Mutating a minibinder against a Rhodospirillales cell wall hydrolase

The target was a Rhodospirillales cell wall hydrolase involved in spore germination, possibly a single domain of it.

Target sequence: MLVRLIGFGILAYGVYMLTSQQARTAIISSYDTMPEPDADVDVVARTIWGEARGEGVTGMTAVANVIANRVAHPGWWGRGWRGVCLAPYQFSAWNANDPNLVKLSTVTTADPSFAAAVEIAAGAVYGTLADVTGGATHYHTLNIHPAWADELTQTARIGSHVFYA

Starting binder: QETYPEFMEKIDNAFEDEEVYEDFQELMSDFYKKYGGMPPDSEKAKKAKKKVIKKFIKKHDIDFDEDFFEKKGYLDDFLEQ

In silico complex, binder last:
């Protein structure tokens, strides 16, 4: 279904930013041709994989919990699974300048961590995933200190991320 | 003094009006089309995001002290993860 964009011949599309934007556009456009639950699982899987694949199943589960908590409380972070995951600048893995955006847009379940991300994402979308974050709607990496963190309650620390509600 | 959770609640309350919510979605879509190819930490993208949020708040008369929240850095971080 998805046309492959990867290979050195694709360097003819110009700068890396153009290629990564085309790959992102292709995967997001494919969601319009899928059953809605399948598109929801895929976008959540790519989001948590991009955000937390280095943190393993536990880290990806925590990010999926934040996504699910935002979906349950619609607001400025978007509505629904795709709206929340793709809200501009909310999950940096989708940012057009992210150096891993091509990987994010082309990874398949041949990658074991992405296969795990798909299973976690299905749990979130179908309502079977346990929440290990204490209801968190915000998180940040340990190396930054967002101003909003002073006003919210820390509810968990999982891997290199701190979670807040 | 207003807090970040109180600011979020005021935004959420404004979104009960569907026209306000649709306007916000259009503004963020337009922002992404124009700035989505820039580094998120670029000063140009940060200033543009802040300007879009401030204009939206003023357009819909959302009652909060934007000068106070700007000094605290909350507008810089408002839509960040």
């Amino acid at each position: 279904m998805l046309v492959r964009l990867i290979g050195f011949g694709i360097l003819a599309y110009g700068v890396y930013m153009l290629t990564s934007q085309q790959a992102r556009t292709a995967i997001i456009s494919s969601y319009d041709t899928m059953p809605e639950p399948d598109a929801d699982v895929d976008v959540v899987a790519r989001t948590i994989w991009g955000e937390a694949r280095g943190e393993g199943v536990t880290g990806m589960t925590a990010v999926a919990n934040v996504i699910a908590n935002r979906v349950a409380h619609p607001g400025w972070w978007g509505r629904g699974w795709r709206g929340v995951c793709l809200a501009p600048y909310q999950f940096s893995a989708w940012n057009a300048n992210d150096p891993n955006l091509v990987k994010l847009s082309t990874v398949t379940t041949a990658d074991p961590s992405f296969a795990a991300a798909v299973e976690i994402a299905a749990g979130a979308v179908y309502g079977t995933l346990a929440d290990v974050t204490g209801g968190a709607t915000h998180y940040h990496t340990l190396n930054i200190h967002p101003a909003w963190a002073d006003e919210l309650t820390q509810t968990a620390r999982i891997g290199s991320h701190v979670f807040y509600a | 003094q207003e807090t970040y959770p109180e600011f979020m609640e005021k935004i959420d309350n404004a979104f009960e009006d569907e026209e306000v919510y649709e306007d916000f979605q259009e503004l963020m879509s337009d922002f992404y089309k124009k700035y989505g190819g820039m580094p998120p930490d670029s000063e140009k993208a940060k200033k543009a995001k802040k300007k879009v949020i401030k204009k939206f708040i003023k357009k819909h008369d959302i009652d909060f002290d934007e000068d106070f929240f700007e000094k605290k850095g909350y507008l810089d971080d408002f839509l960040e993860q």

All structures and effects on binding were computed, and none was measured by experiment.

In round 1, with Tyr4His and Glu80Tyr, the binder was predicted to bind the target far less avidly than the starting design. Tyr4, in the binder's first helix, had hydrogen bonded to target His138 and rested against Trp148, Glu151 and Leu152, while Glu80, in the binder's tail, only grazed the target. The shorter histidine may have filled the tyrosine's site poorly, but the variant could not be placed reliably, and neither mutation could be singled out.

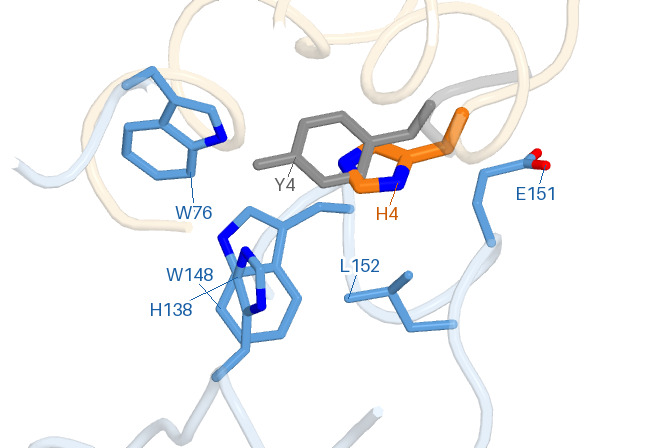
Tyr4His laid onto the earlier pose near target His138, Trp148 and Glu151, with the old side chain gray, the new one orange and target residues blue. Dashes in these pictures mark polar contacts in a single prediction; the text counts only contacts that most of the models share.

In round 2, the Met8Glu and Tyr32Asp variant bound more strongly in the model and became the running best. Met8, in the first helix, had lain against target Trp76 and His138; glutamate kept the Trp76 contact and hydrogen bonded to both, as suits a carboxylate beside ring NH groups. In the second helix, Tyr32 had contacted target Arg24 and Pro88, whereas Asp32 met Asn95 and bonded to the Ala96 backbone. The new polar pairings plausibly outweighed losses such as binder Tyr4's bond to His138, though the credit could not be divided.

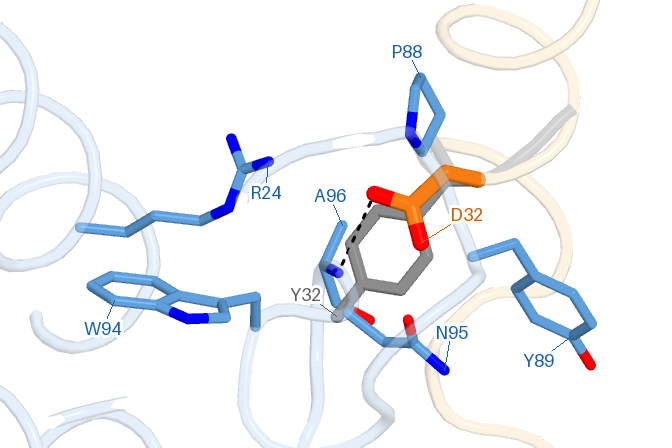
Tyr32Asp, with the old binder laid onto the new pose, near target Arg24, Pro88, Asn95 and Ala96.

In round 3, the computed effect of Gln25Leu on binding was strongly negative. Gln25, in the second helix, had only brushed target Ala87 and Pro88, and leucine still brushed Pro88. Such faint contacts did not explain the loss.

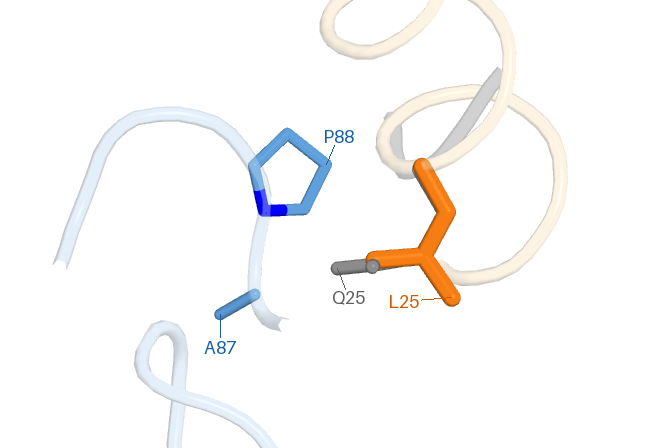
Gln25Leu beside target Ala87 and Pro88.

In round 4, with Tyr21Asp, the binder was expected to bind less avidly. The tyrosine, also in the second helix, had lain against target Gly78 and Arg79. Aspartate formed a salt bridge with Arg79 instead, but binder Glu18 lost its own bridge to that arginine, and binder Asp32 lost its hold on target Asn95 and Ala96. The mutation apparently just relocated a charge pair while giving up the ring's broad surface.

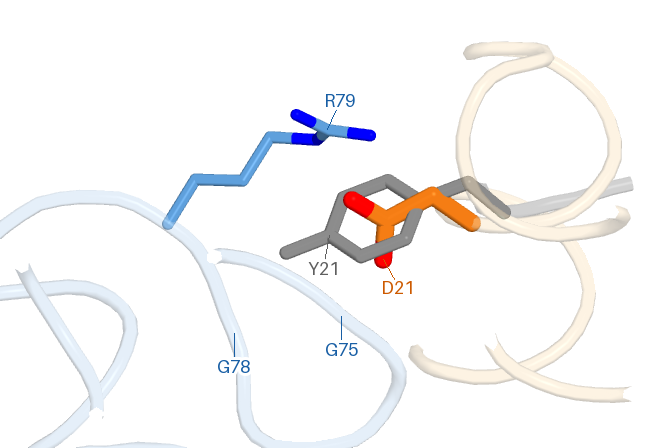
Tyr21Asp beside target Gly78 and Arg79.

In round 5, the Glu18Asp variant was predicted to bind about as strongly as the running best, which was retained. The shorter acid, in the second helix, still formed the salt bridge with target Arg79, suggesting some latitude in side-chain length.

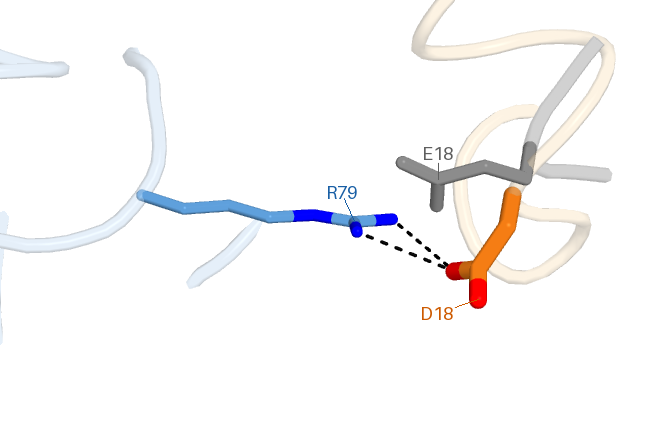
Glu18Asp beside target Arg79.

In round 6, the joint effect of Tyr21Gln, Asp32Tyr and Gln81Glu was computed to be strongly negative, and no dependable binding arrangement emerged. The mutations removed the ring beside target Arg79, reversed one round 2 change and altered the binder's last residue. Gln81 had touched target Phe91 and Tyr139 and hydrogen bonded to the Gln90 backbone. Glutamate lacks the amide hydrogen for such a bond, but any of the mutations could have been responsible.

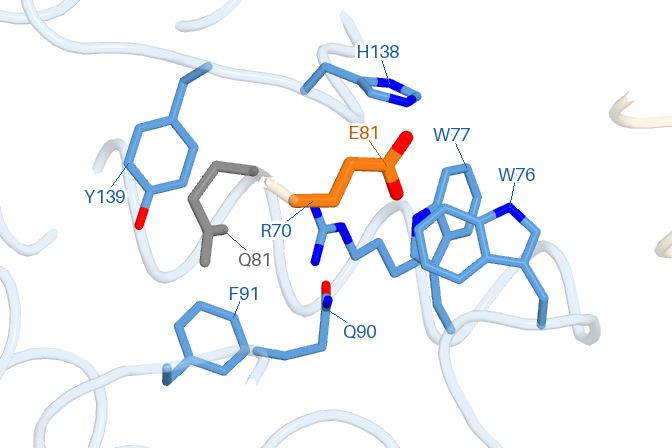
Gln81Glu laid onto the earlier pose near target Arg70, Gln90, Phe91 and Tyr139.

In round 7, with Tyr21Ile, the modelled binder bound far less avidly and could not be positioned with confidence. Hydrophobicity alone seemed insufficient here, perhaps because a short, branched side chain cannot lie along target Gly78 and Arg79 as a flat ring can.

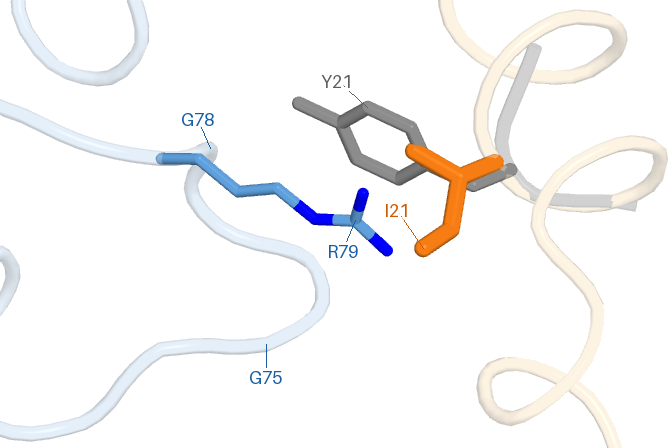
Tyr21Ile laid onto the earlier pose near target Gly78 and Arg79.

In round 8, the Glu18Gln variant was computed to bind about as strongly as the running best and was not kept. A hydrogen bond to target Arg79 replaced the salt bridge, so a neutral polar partner appeared to serve as well as a charged one.

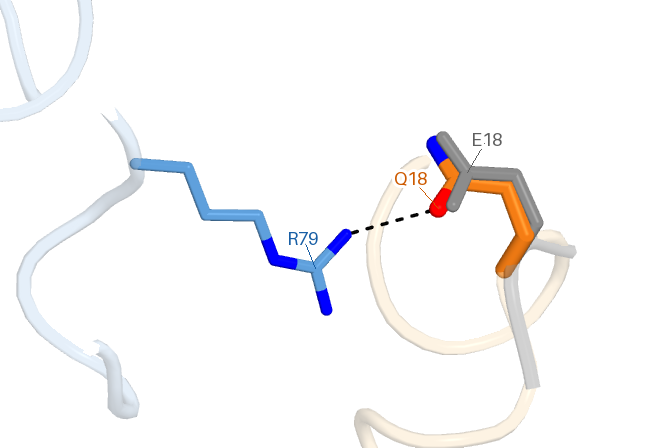
Glu18Gln beside target Arg79.

In round 9, the predicted effect of Asp12Leu with Gly37Arg was negative. Asp12, in the first helix, had touched target Gly75 and bonded to the Trp76 backbone, which a leucine side chain cannot do. The binder shifted, and Leu12 settled against target Trp77 and Gln90. In a binder loop, Gly37 had shared a backbone hydrogen bond with target Ala96, while arginine found no lasting partner. Losing either anchor could have caused the shift.

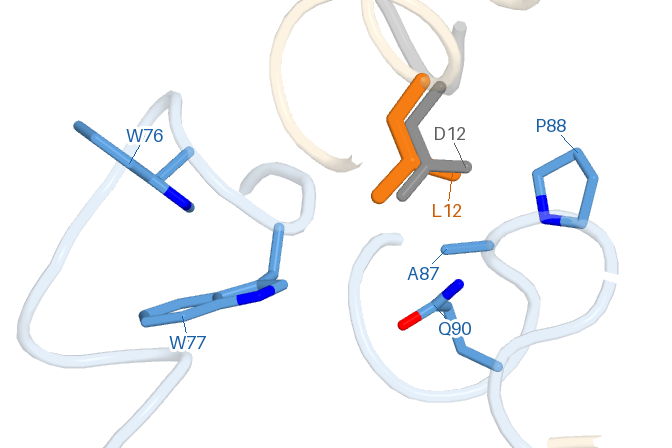
Asp12Leu, with the old binder laid onto the new pose, near target Trp76, Trp77 and Gln90.

In round 10, with Glu8Asp, Lys72Ala and Glu80Phe, the binder was expected to bind far less avidly, and its placement was uncertain. Lys72, in the fourth helix, and Glu80 had made only glancing contacts, whereas Glu8 had bonded to target Trp76 and His138. Aspartate may have been too short to do the same, although the other mutations could also have mattered.

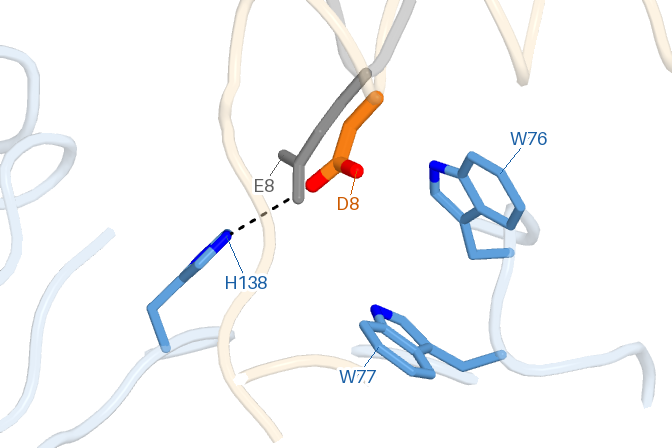
Glu8Asp beside target Trp76 and His138.

In round 11, the Tyr21Asn variant bound far less strongly than the running best in the model, with no trustworthy placement. Asparagine offered target Gly78 and Arg79 neither a ring nor a negative charge. Every replacement of Tyr21 had now fared poorly, and aspartate's salt bridge might explain why it cost the least.

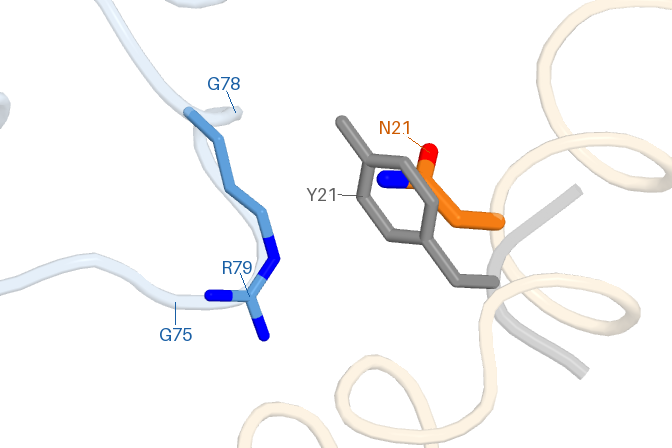
Tyr21Asn beside target Gly78 and Arg79.

In round 12, the computed effect of Glu80Thr was positive, and the variant became the running best. Glutamate had skimmed target Trp148; threonine skimmed Pro146 as well, and binder Met28 gained contact with target Tyr89. A small, uncharged residue may have sat more comfortably beside these rings, though the light contacts left the reason unsettled.

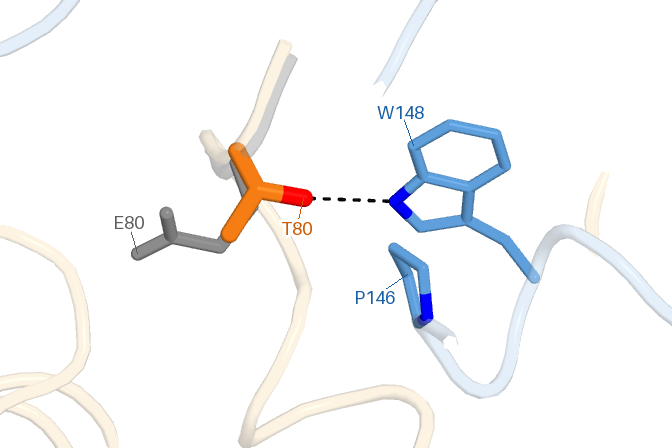
Glu80Thr beside target Pro146 and Trp148.

In round 13, with Phe31Trp and Thr80Ile, the binder was predicted to bind far less avidly. Tryptophan, in the second helix, kept the phenylalanine's contact with target Tyr89, and isoleucine pressed more closely on Pro146 and Trp148. However, binder Ile11, Met28 and Ser29 lost their contacts with target Trp76, Tyr89 and Pro88, respectively. Extra bulk at either site may have disturbed the wider fit.

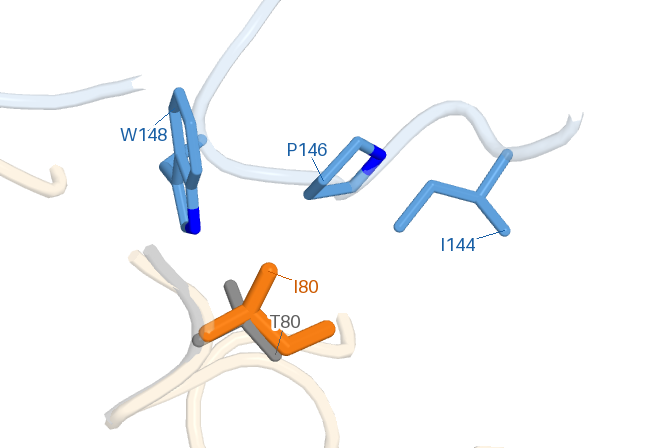
Thr80Ile beside target Pro146 and Trp148.

In round 14, the variant carrying Ile11Phe, Phe15Val and Met38Leu was modelled as binding about as strongly as the running best, which stayed unchanged. In the first helix, Phe11 touched target Trp76 as isoleucine had, while Val15 gave up its predecessor's Trp76 contact but kept the backbone bond to Arg79. Loop position 38 had no persistent target contact either way. Adding one ring near Trp76 may have offset removing another.

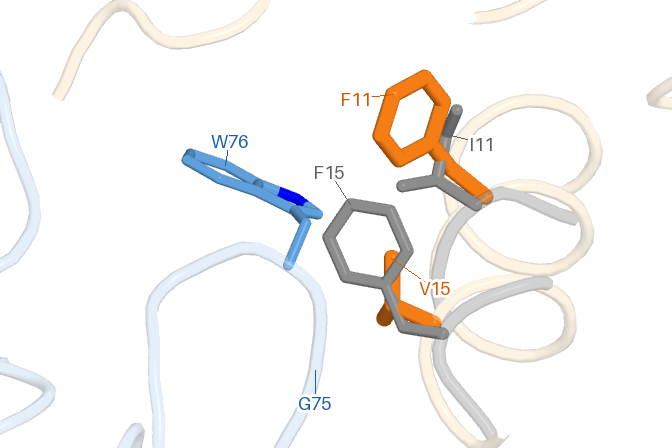
Phe15Val and Ile11Phe beside target Gly75 and Trp76.

In round 15, the predicted effect of Asp12Asn, Phe15Val and Phe31Glu was positive, and all were carried forward. Asn12 preserved the contact with target Gly75 and the bond to the Trp76 backbone. Val15 met Gly75 in place of Trp76, and Glu31 retained little of the phenylalanine's contact with Tyr89. Binder Phe24 now reached target Trp76, and binder Tyr21 and Gln25 bonded to the backbones of target Arg79 and Trp76, although binder Asp32 lost its bond to target Ala96. Removing the rings may have let the second helix settle closer, but no single mutation could be credited.

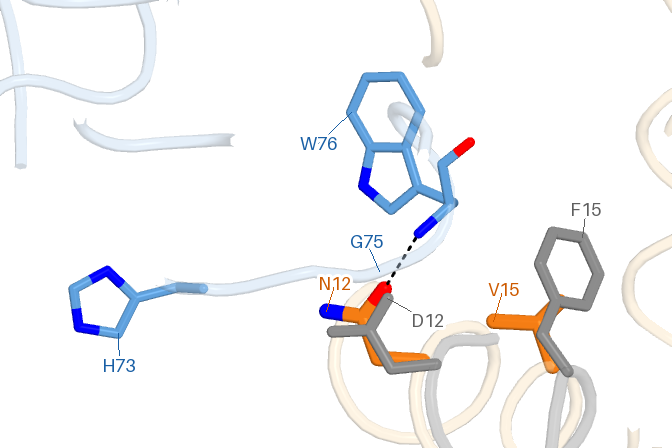
Phe15Val and Asp12Asn beside target Gly75 and Trp76.

In round 16, with Ile11Phe, Glu31Leu and Lys49Leu, the binder was computed to bind far less avidly. Phe11 still touched target Trp76. Leu31 gained contact with target Tyr89, but position 49, in the third helix, lost the contact its long lysine had made there. Binder Met28 and Asp32 also lost interactions with Tyr89, and binder Gln25 lost its bond to target Trp76. Since Ile11Phe had been tolerated in round 14, the changes around Tyr89 were plausible causes, though the surrounding residues differed.

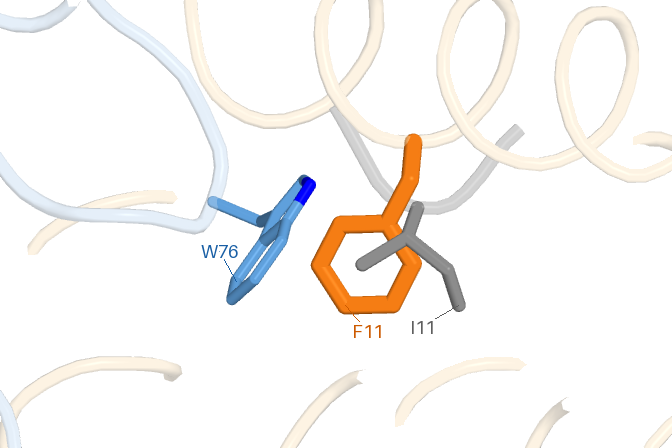
Ile11Phe beside target Trp76.

In round 17, the Glu2Met variant was predicted to bind about as strongly as the running best and was not kept. Neither side chain at this position near the binder's N terminus engaged the target consistently, which fitted the outcome.

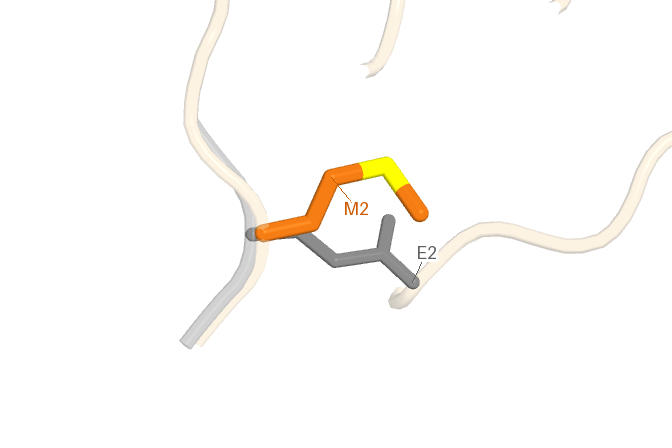
Glu2Met, with no target residue close enough to be drawn.

The best design overall came from round 15 and carried Met8Glu, Asp12Asn, Phe15Val, Phe31Glu, Tyr32Asp and Glu80Thr. It was predicted to bind far better than the starting design, with a confidently modelled interface.

Final binder: QETYPEFEEKINNAVEDEEVYEDFQELMSDEDKKYGGMPPDSEKAKKAKKKVIKKFIKKHDIDFDEDFFEKKGYLDDFLTQ

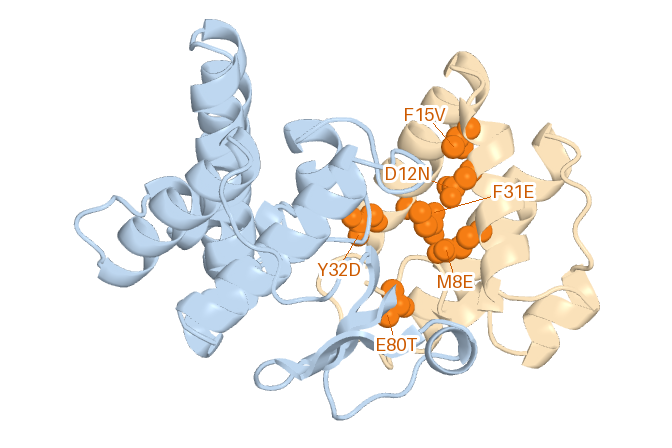
The final complex, with the target pale blue, the binder pale orange and side chains that differ from the start as orange spheres.

Overall, the predictions favored a binder that surrounded target Trp76 with nonpolar side chains (Ile11, Phe24, Phe78 and Leu79) while supplying hydrogen bonds from Glu8, Asn12 and Gln25. Beside target Arg79, they favored tyrosine at binder position 21 and accepted glutamate, aspartate or glutamine at 18. The final model met target Tyr89 with Met28, Asp32 and Lys49, and the region from target Pro146 to Glu151 with Tyr4, Lys72, Tyr74 and Asp77. In the binder's tail, small, polar Thr80 was preferred, next to a Gln81 that bonded to target Glu51, Gln90 and Tyr139.

The clearest changes to avoid were replacing binder Tyr21 with a nonaromatic residue and Gln25 with leucine. Bulky residues at 80, tryptophan or leucine at 31, leucine at 12 and a shorter acid at 8 were also disfavored, but only in combination with other mutations. Added hydrophobic contact did not reliably help, and the predictions favored preserving the hydrogen bonds to the target's loops.